The site on this archaeal ACT domain-containing protein poses a mixed chemical problem. A binder must cover hydrophobic side chains on a helix and a neighbouring strand while accommodating the charged residues and polar backbone around them. All structures and binding effects described here are computed rather than measured.

Target sequence: MGMVESYRATIEWVGPAKLGTILLSAASRPGCSANLIETGGEVRLIVTIEDESIQSLRDTVDDLMVALADIEENDQ

Starting binder: QELEIKKKTRGLIKIFRMIFRELFDFIEKNLIGKDIKVSFEIVTNSLEEAIESLEKIIEQIENLKKNGIEINEKDLEKLKKLLEKLKKLQ

Predicted complex (target, then binder):
Amino acid sequence: MGMVESYRATIEWVGPAKLGTILLSAASRPGCSANLIETGGEVRLIVTIEDESIQSLRDTVDDLMVALADIEENDQ
Amino acid sequence: QELEIKKKTRGLIKIFRMIFRELFDFIEKNLIGKDIKVSFEIVTNSLEEAIESLEKIIEQIENLKKNGIEINEKDLEKLKKLLEKLKKLQ
């Protein structure tokens, strides 16, 4: 039985609040639990992804990382 | 110079993707189908924190090995080589 397997990825990002709000919106997707916390003039984005399937977790994390990287790269 | 600093900061998500890719390859090859529960955490706040995350992950894997979980040493070595690569970026 593989039903006892559980996988979790926690992704944290710190930066300017304006960018953090955009990243939070992108991270608010199925399979992701996203939260934004104020940290000394910046914000901390915390995204938690849990899944019983490692392949599903991998796909979710990879898609999220692509989206967040695109947003961070395009921020001017 | 300010542009350069911003670009270095923006590269951290790509480093996390590298870590996730290698970690998930390891999990798929070594941990799938085993009766275990594991939790791996990767922090994206800085290169130093990314390095610390990978060090902790490797320690977690070493502990699984100590507890009798069969781990392919070559696959674990790939994670350790990635750690060495990240440390050279500091």

Every substitution is in the binder. Each variant is built from, and compared with, the reference, meaning the best design up to that point.

## Phe16 to Ala

Binder Phe16, in the first helix, only grazes target Met65. Benchmarked against the starting design, the Ala variant ranks far higher for predicted binding and becomes the reference. Ala16 makes the same marginal contact, while binder Phe40 now rests against target Ala9. Removing the ring may let the surfaces settle together, although the contacts hardly explain so large a gain.

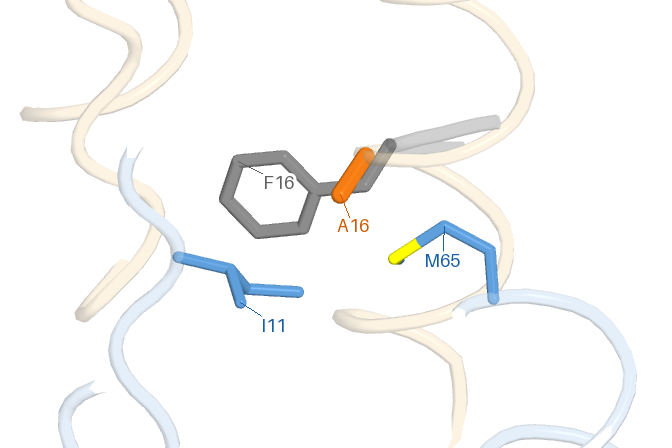
Phe16 to Ala, with the old side chain gray, the new one orange, and target Ile11 and Met65 blue. Here and below, any dashes link polar atoms that lie close in one sampled model; the description keeps to bonds found in a majority of the models.

## Phe24 to Met

Binder Phe24 lies against Ile54, Leu57, Arg58 and Val61 of the target helix. Carrying Met here, the binder forms a predicted interaction that roughly matches that of the reference, which is kept. Met24 retains target Leu57 and Arg58 and adds a backbone hydrogen bond to the latter, while binder Arg17 reaches target Val66. These gains may offset the lost packing.

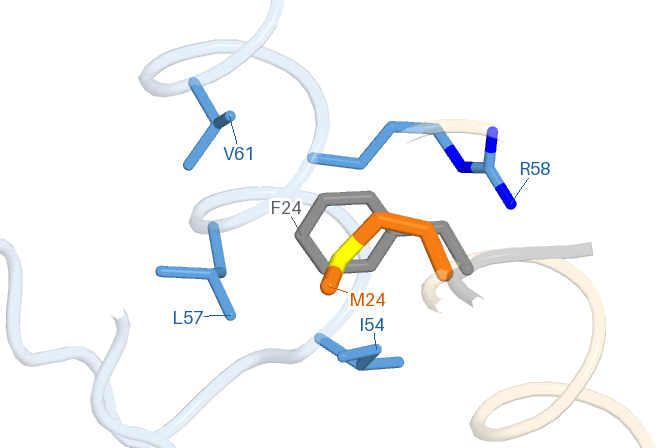
Phe24 to Met beside target Ile54, Leu57, Arg58 and Val61.

## Lys7 to Ile, Asn45 to Glu

Lys7, in the binder's first strand, has no lasting target contact, and its loop residue Asn45 brushes target Glu12, Trp13 and Arg44. Predicted binding with Ile7 and Glu45 improves greatly, and both carry forward.

The binder shifts position. Ile7 pairs its backbone with target Thr10 and Glu12 and packs against target Ile11 and Met65, while Glu45 finds no steady partner. Binder Gln1 and Leu3 pair with target Ser6, and some helix contacts are lost. A hydrophobic, β-branched residue plausibly favors this strand pairing, though this variant alone cannot separate the substitutions.

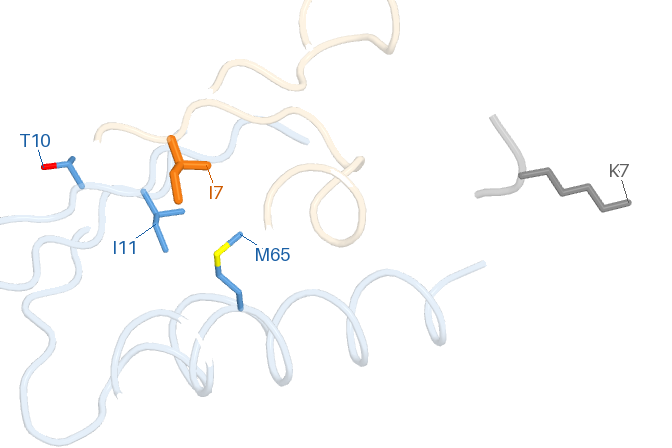
Lys7 to Ile near target Thr10, Ile11 and Met65, with the old binder overlaid on the new pose.

## Gln1 to Met, Ile32 to Thr, Glu45 to Asn

Binder Gln1 pairs with the backbone of target Ser6. In the binder's loops, Ile32 contacts target Tyr7 and Ile54, and Glu45 is unengaged. Benchmarked against the reference, the variant with Met1, Thr32 and Asn45 ranks higher for predicted binding and replaces it.

Met1 extends backbone hydrogen bonding to target Val4 and Glu5 and lies against target Tyr7, and binder Glu2 meets target Val4. Thr32 only skims target Ile54, and Asn45 has no steady contact. Longer strand pairing is a likely reason, but no single substitution can be credited.

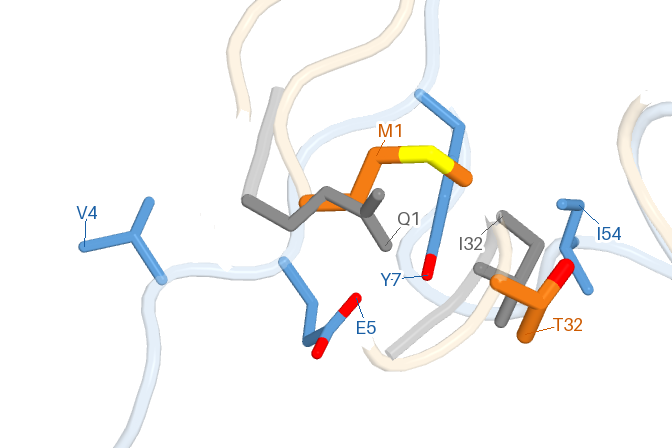
Gln1 to Met and Ile32 to Thr with target Val4, Glu5, Tyr7 and Ile54.

## Met1 to Arg, Leu3 to Gln, Arg10 to Tyr

Binder Met1 and Leu3 pair with the target strand and contact its Tyr7, while binder loop residue Arg10 touches target Val14 and forms a salt bridge with target Glu42. Carrying Arg1, Gln3 and Tyr10, the binder forms a predicted interaction far weaker than that of the reference, which stays.

Arg1 gains a salt bridge with target Glu5 but loses the pairing with target Val4. Gln3 keeps the old contacts, and Tyr10 loses the salt bridge. A frayed strand end, more polar packing and the missing charge pair may all contribute.

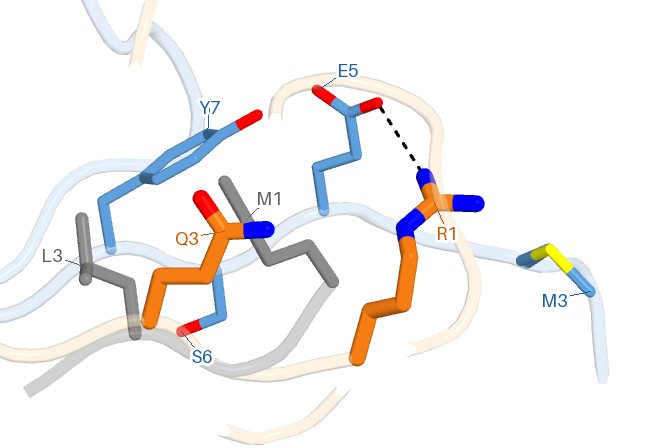
Met1 to Arg and Leu3 to Gln near target Met3, Glu5, Ser6 and Tyr7, with the old binder overlaid on the new pose.

## Gly11 to Lys, Phe20 to Glu

Binder loop residue Gly11 grazes target Trp13 and Glu72, and binder Phe20 covers target Arg58, Val61 and Met65. Predicted binding with Lys11 and Glu20 holds, and neither is retained. Lys11 remains peripheral. Glu20 still touches target Met65 but sits near the like charge of target Asp62, which loses its salt bridge with binder Arg17. New contacts elsewhere, including binder Phe24 on target Val61, may compensate.

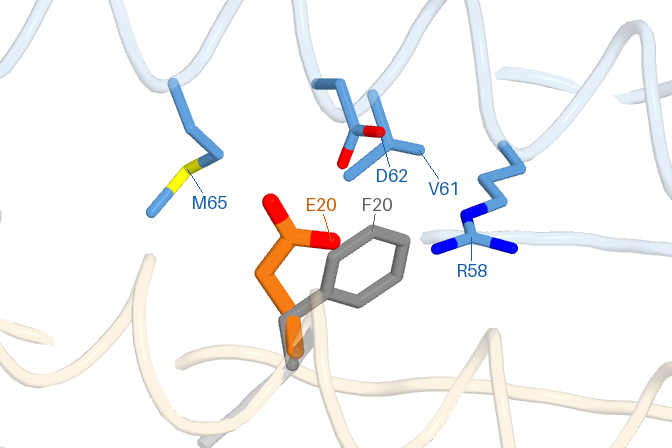
Phe20 to Glu beside target Arg58, Val61, Asp62 and Met65.

## Ile13 to Val

Ile13, in the binder's helix, nestles among target Trp13, Leu68, Ala69 and Glu72. Against the reference, the Val variant ranks lower for predicted binding, so Ile stays. Val13 picks up target Met65 but loses target Trp13 and a backbone hydrogen bond to target Glu72. The shorter side chain probably spans the gap between the target's strand and helix less well.

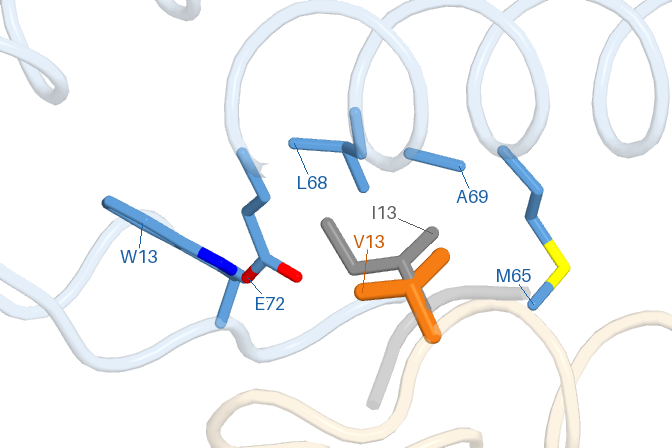
Ile13 to Val among target Trp13, Met65, Leu68, Ala69 and Glu72.

## Lys14 to Arg, Arg17 to Val, Phe20 to Trp

On the binder's helix, Lys14 and Arg17 form salt bridges with target Glu73 and Asp62 respectively, and Phe20 covers target Arg58, Val61 and Met65. Carrying Arg14, Val17 and Trp20, the binder has a modelled interaction comparable to that of the reference, which stands. Arg14 adds a bridge to target Asp70, Val17 keeps only target Met65, and Trp20 contacts target Val61 and Met65. Gains and losses may cancel.

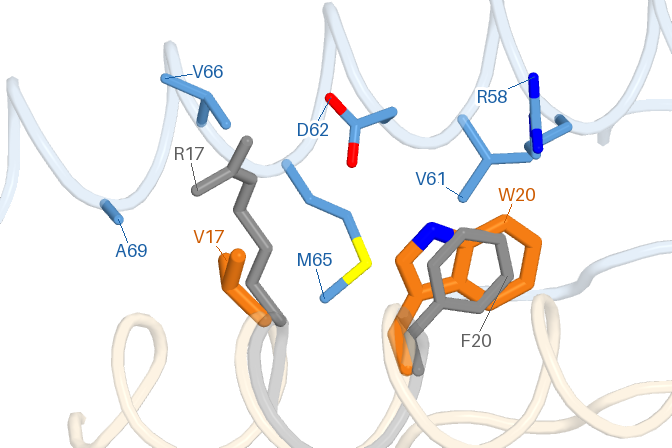
Phe20 to Trp and Arg17 to Val facing target Arg58, Val61, Asp62, Met65, Val66 and Ala69.

## Arg17 to Asn

Besides bridging to target Asp62, binder Arg17 lies across target Met65 and Val66. Computed binding with Asn holds, leaving the reference unchanged. Asn17 touches only target Met65, suggesting that the salt bridge is dispensable, perhaps because binder Arg21 also pairs with target Asp62.

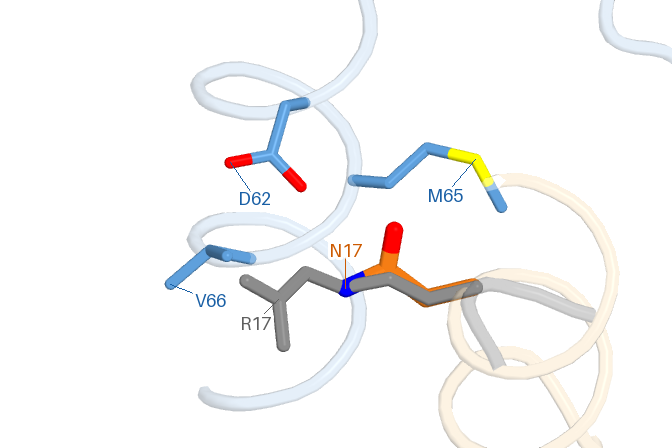
Arg17 to Asn beside target Asp62, Met65 and Val66.

## Ile7 to Lys

Binder Ile7 pairs with target Thr10 and Glu12 and sits against target Ile11 and Met65. Benchmarked against the reference, the variant restoring Lys ranks far lower for predicted binding and is dropped. Lys7 makes no lasting contact, the binder shifts, and its Met1 loses its backbone hydrogen bonds to the target. This isolates position 7, where hydrophobic packing appears to hold the paired strand in place.

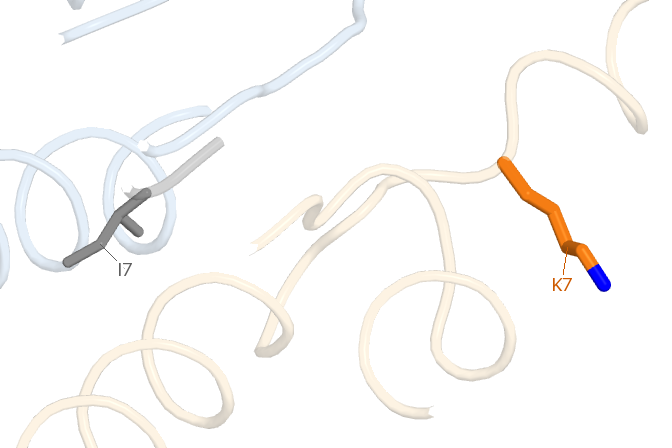
Ile7 to Lys, with the old binder overlaid on the new pose and no target residue near enough to draw.

## Met1 to Leu

Binder Met1 hydrogen-bonds to target Val4, Glu5 and Ser6 and contacts target Tyr7. Carrying Leu, the binder is predicted to bind about as strongly as the reference, so Met stays. Leu1 loses only the bond to target Glu5, suggesting that another hydrophobic side chain can do the same job.

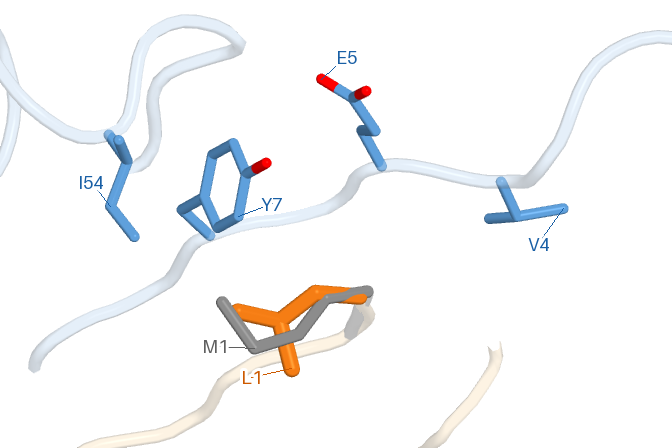
Met1 to Leu near target Val4, Glu5, Tyr7 and Ile54.

## Ile5 to Val, Ile27 to Leu

Binder Ile5 pairs with the backbone of target Arg8 and Thr10, and binder Ile27, in the helix, skims target Ile54. Predicted binding with Val5 and Leu27 holds, and the reference remains. The contacts persist, probably because backbone pairing and a marginal touch tolerate such conservative substitutions.

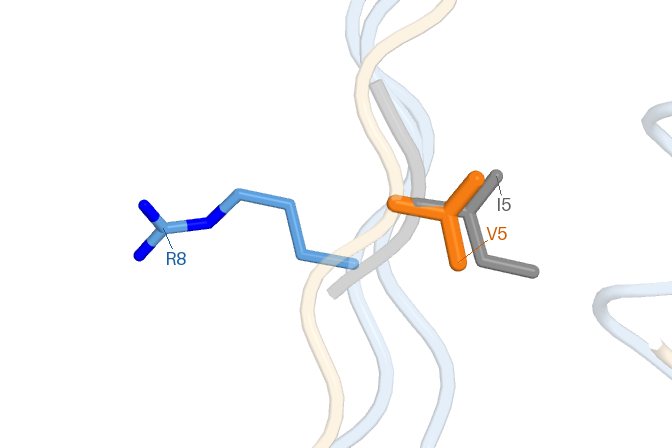
Ile5 to Val beside target Arg8.

## Gly11 to Ser, Lys14 to Gly, Phe24 to Ile

In the binder, Gly11 brushes target Trp13 and Glu72, Lys14 bridges to target Glu73, and Phe24 contacts target Ile54, Leu57 and Arg58. The variant with Ser11, Gly14 and Ile24 ranks about level with the reference for predicted binding and is not adopted. Ser11 and Gly14 make only glancing contacts, and Ile24 loses target Leu57. A new backbone hydrogen bond from binder Leu12 to target Glu72 may help balance the losses.

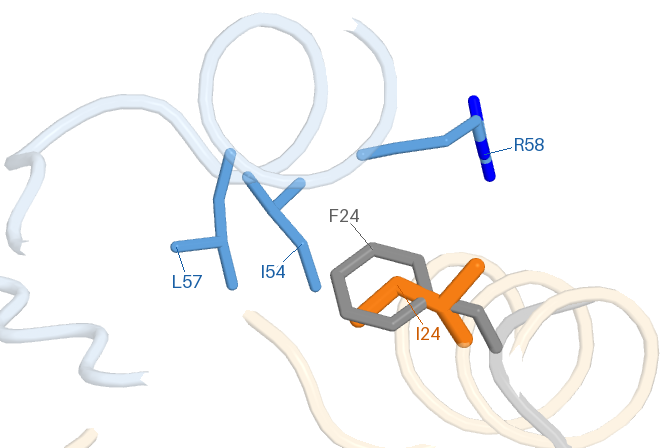
Phe24 to Ile beside target Ile54, Leu57 and Arg58.

## Phe24 to Ile

Here Ile alone replaces binder Phe24, which rests on target Ile54, Leu57 and Arg58. Carrying it, the binder forms a predicted interaction that about matches that of the reference, so Phe stays. Ile24 keeps target Ile54 and Arg58, and binder Ile27 and Thr32 close in on target Ile54. An aromatic ring seems unnecessary here.

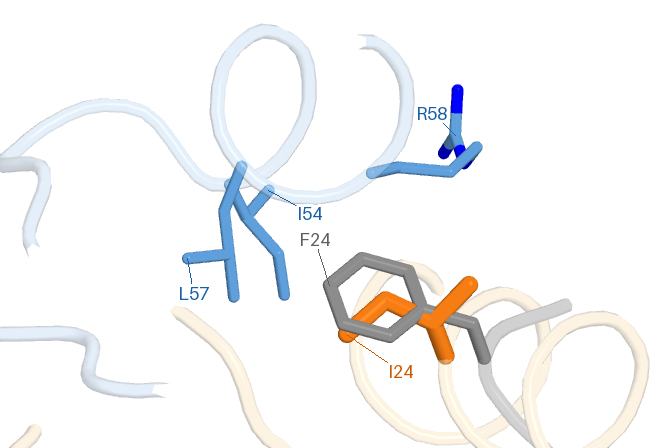
Phe24 to Ile as a single substitution, with target Ile54, Leu57 and Arg58.

## Glu4 to Ser

Glu4, on the binder's paired strand, lightly touches target Arg8. Modelled binding with Ser holds, and the reference is kept. Ser4 makes the same faint contact, so the negative charge probably contributes little.

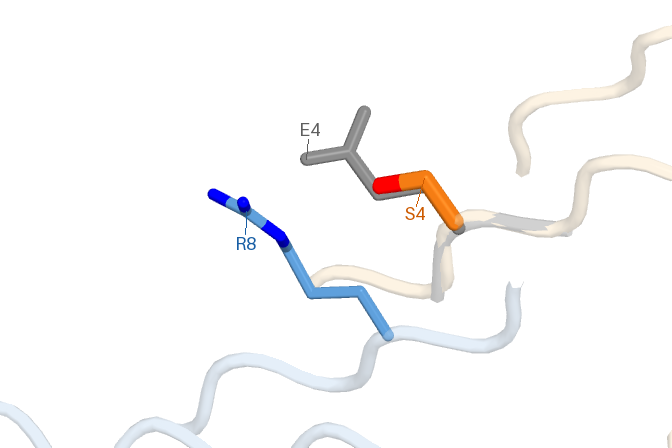
Glu4 to Ser beside target Arg8.

## Glu2 to Ile, Arg21 to Glu

Binder Glu2 contacts target Val4, and binder Arg21 forms a salt bridge with target Asp62. Against the reference, the variant with Ile2 and Glu21 ranks about equally for predicted binding and is set aside. Ile2 adds packing against target Ser6. Glu21 bridges to target Arg58 but lies near target Asp62, so attraction and repulsion may balance.

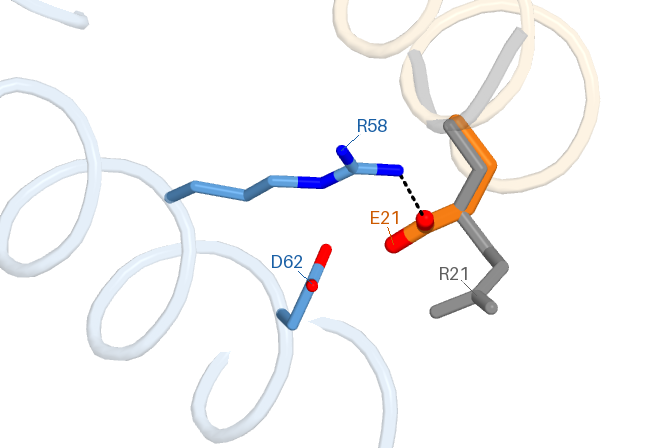
Arg21 to Glu near target Arg58 and Asp62.

## Arg17 to Lys, Asp35 to Tyr

Binder Arg17 engages target Asp62, Met65 and Val66, and binder loop residue Asp35 grazes target Met3. Carrying Lys17 and Tyr35, the binder has about the same predicted affinity as the reference, which stays. Lys17 keeps the packing without the salt bridge, and Tyr35 has no steady partner. A new bridge from binder Asp25 to target Arg58 may compensate.

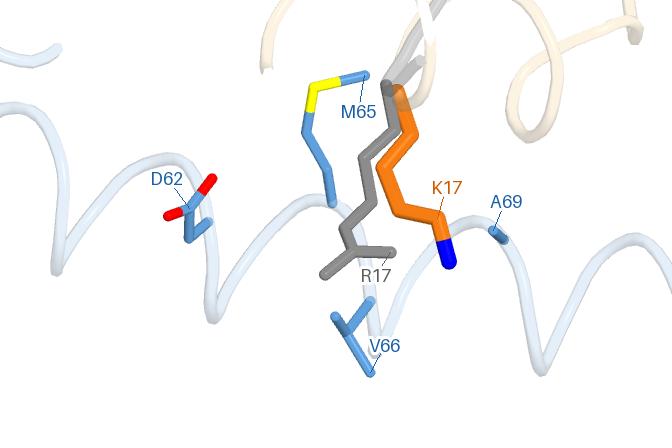
Arg17 to Lys facing target Asp62, Met65, Val66 and Ala69.

## What the predictions favor

The best design overall is the fourth variant, which ranks far above the start for predicted binding. It carries Gln1 to Met, Lys7 to Ile, Phe16 to Ala and Ile32 to Thr.

Final binder: MELEIKIKTRGLIKIARMIFRELFDFIEKNLTGKDIKVSFEIVTNSLEEAIESLEKIIEQIENLKKNGIEINEKDLEKLKKLLEKLKKLQ

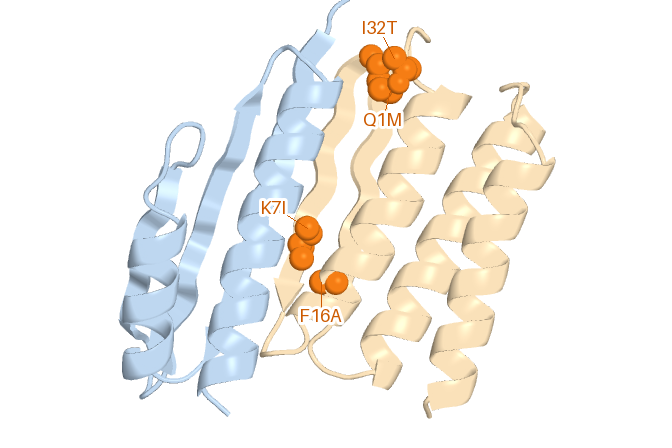
The final complex, with the target pale blue, the binder pale orange and side chains that differ from the start as orange spheres.

The predictions favor a binder strand whose positions 1, 3, 5, 7 and 9 pair with the target backbone from Val4 to Val14. Hydrophobic side chains appear to secure it, above all binder Ile7 against target Ile11 and Met65, with Met or Leu at binder position 1 against target Tyr7.

On the binder's helix, they favor Ile at 13, reaching both target Trp13 and the target helix, and a small Ala at 16. Binder position 24 accepts Phe, Met or Ile, while 14, 17, 20 and 21 tolerate varied chemistry in the combinations tried.

The binder residues to avoid are Lys at 7, the shorter Val at 13 and the bulky Phe at 16, along with the combination of Arg1, Gln3 and Tyr10.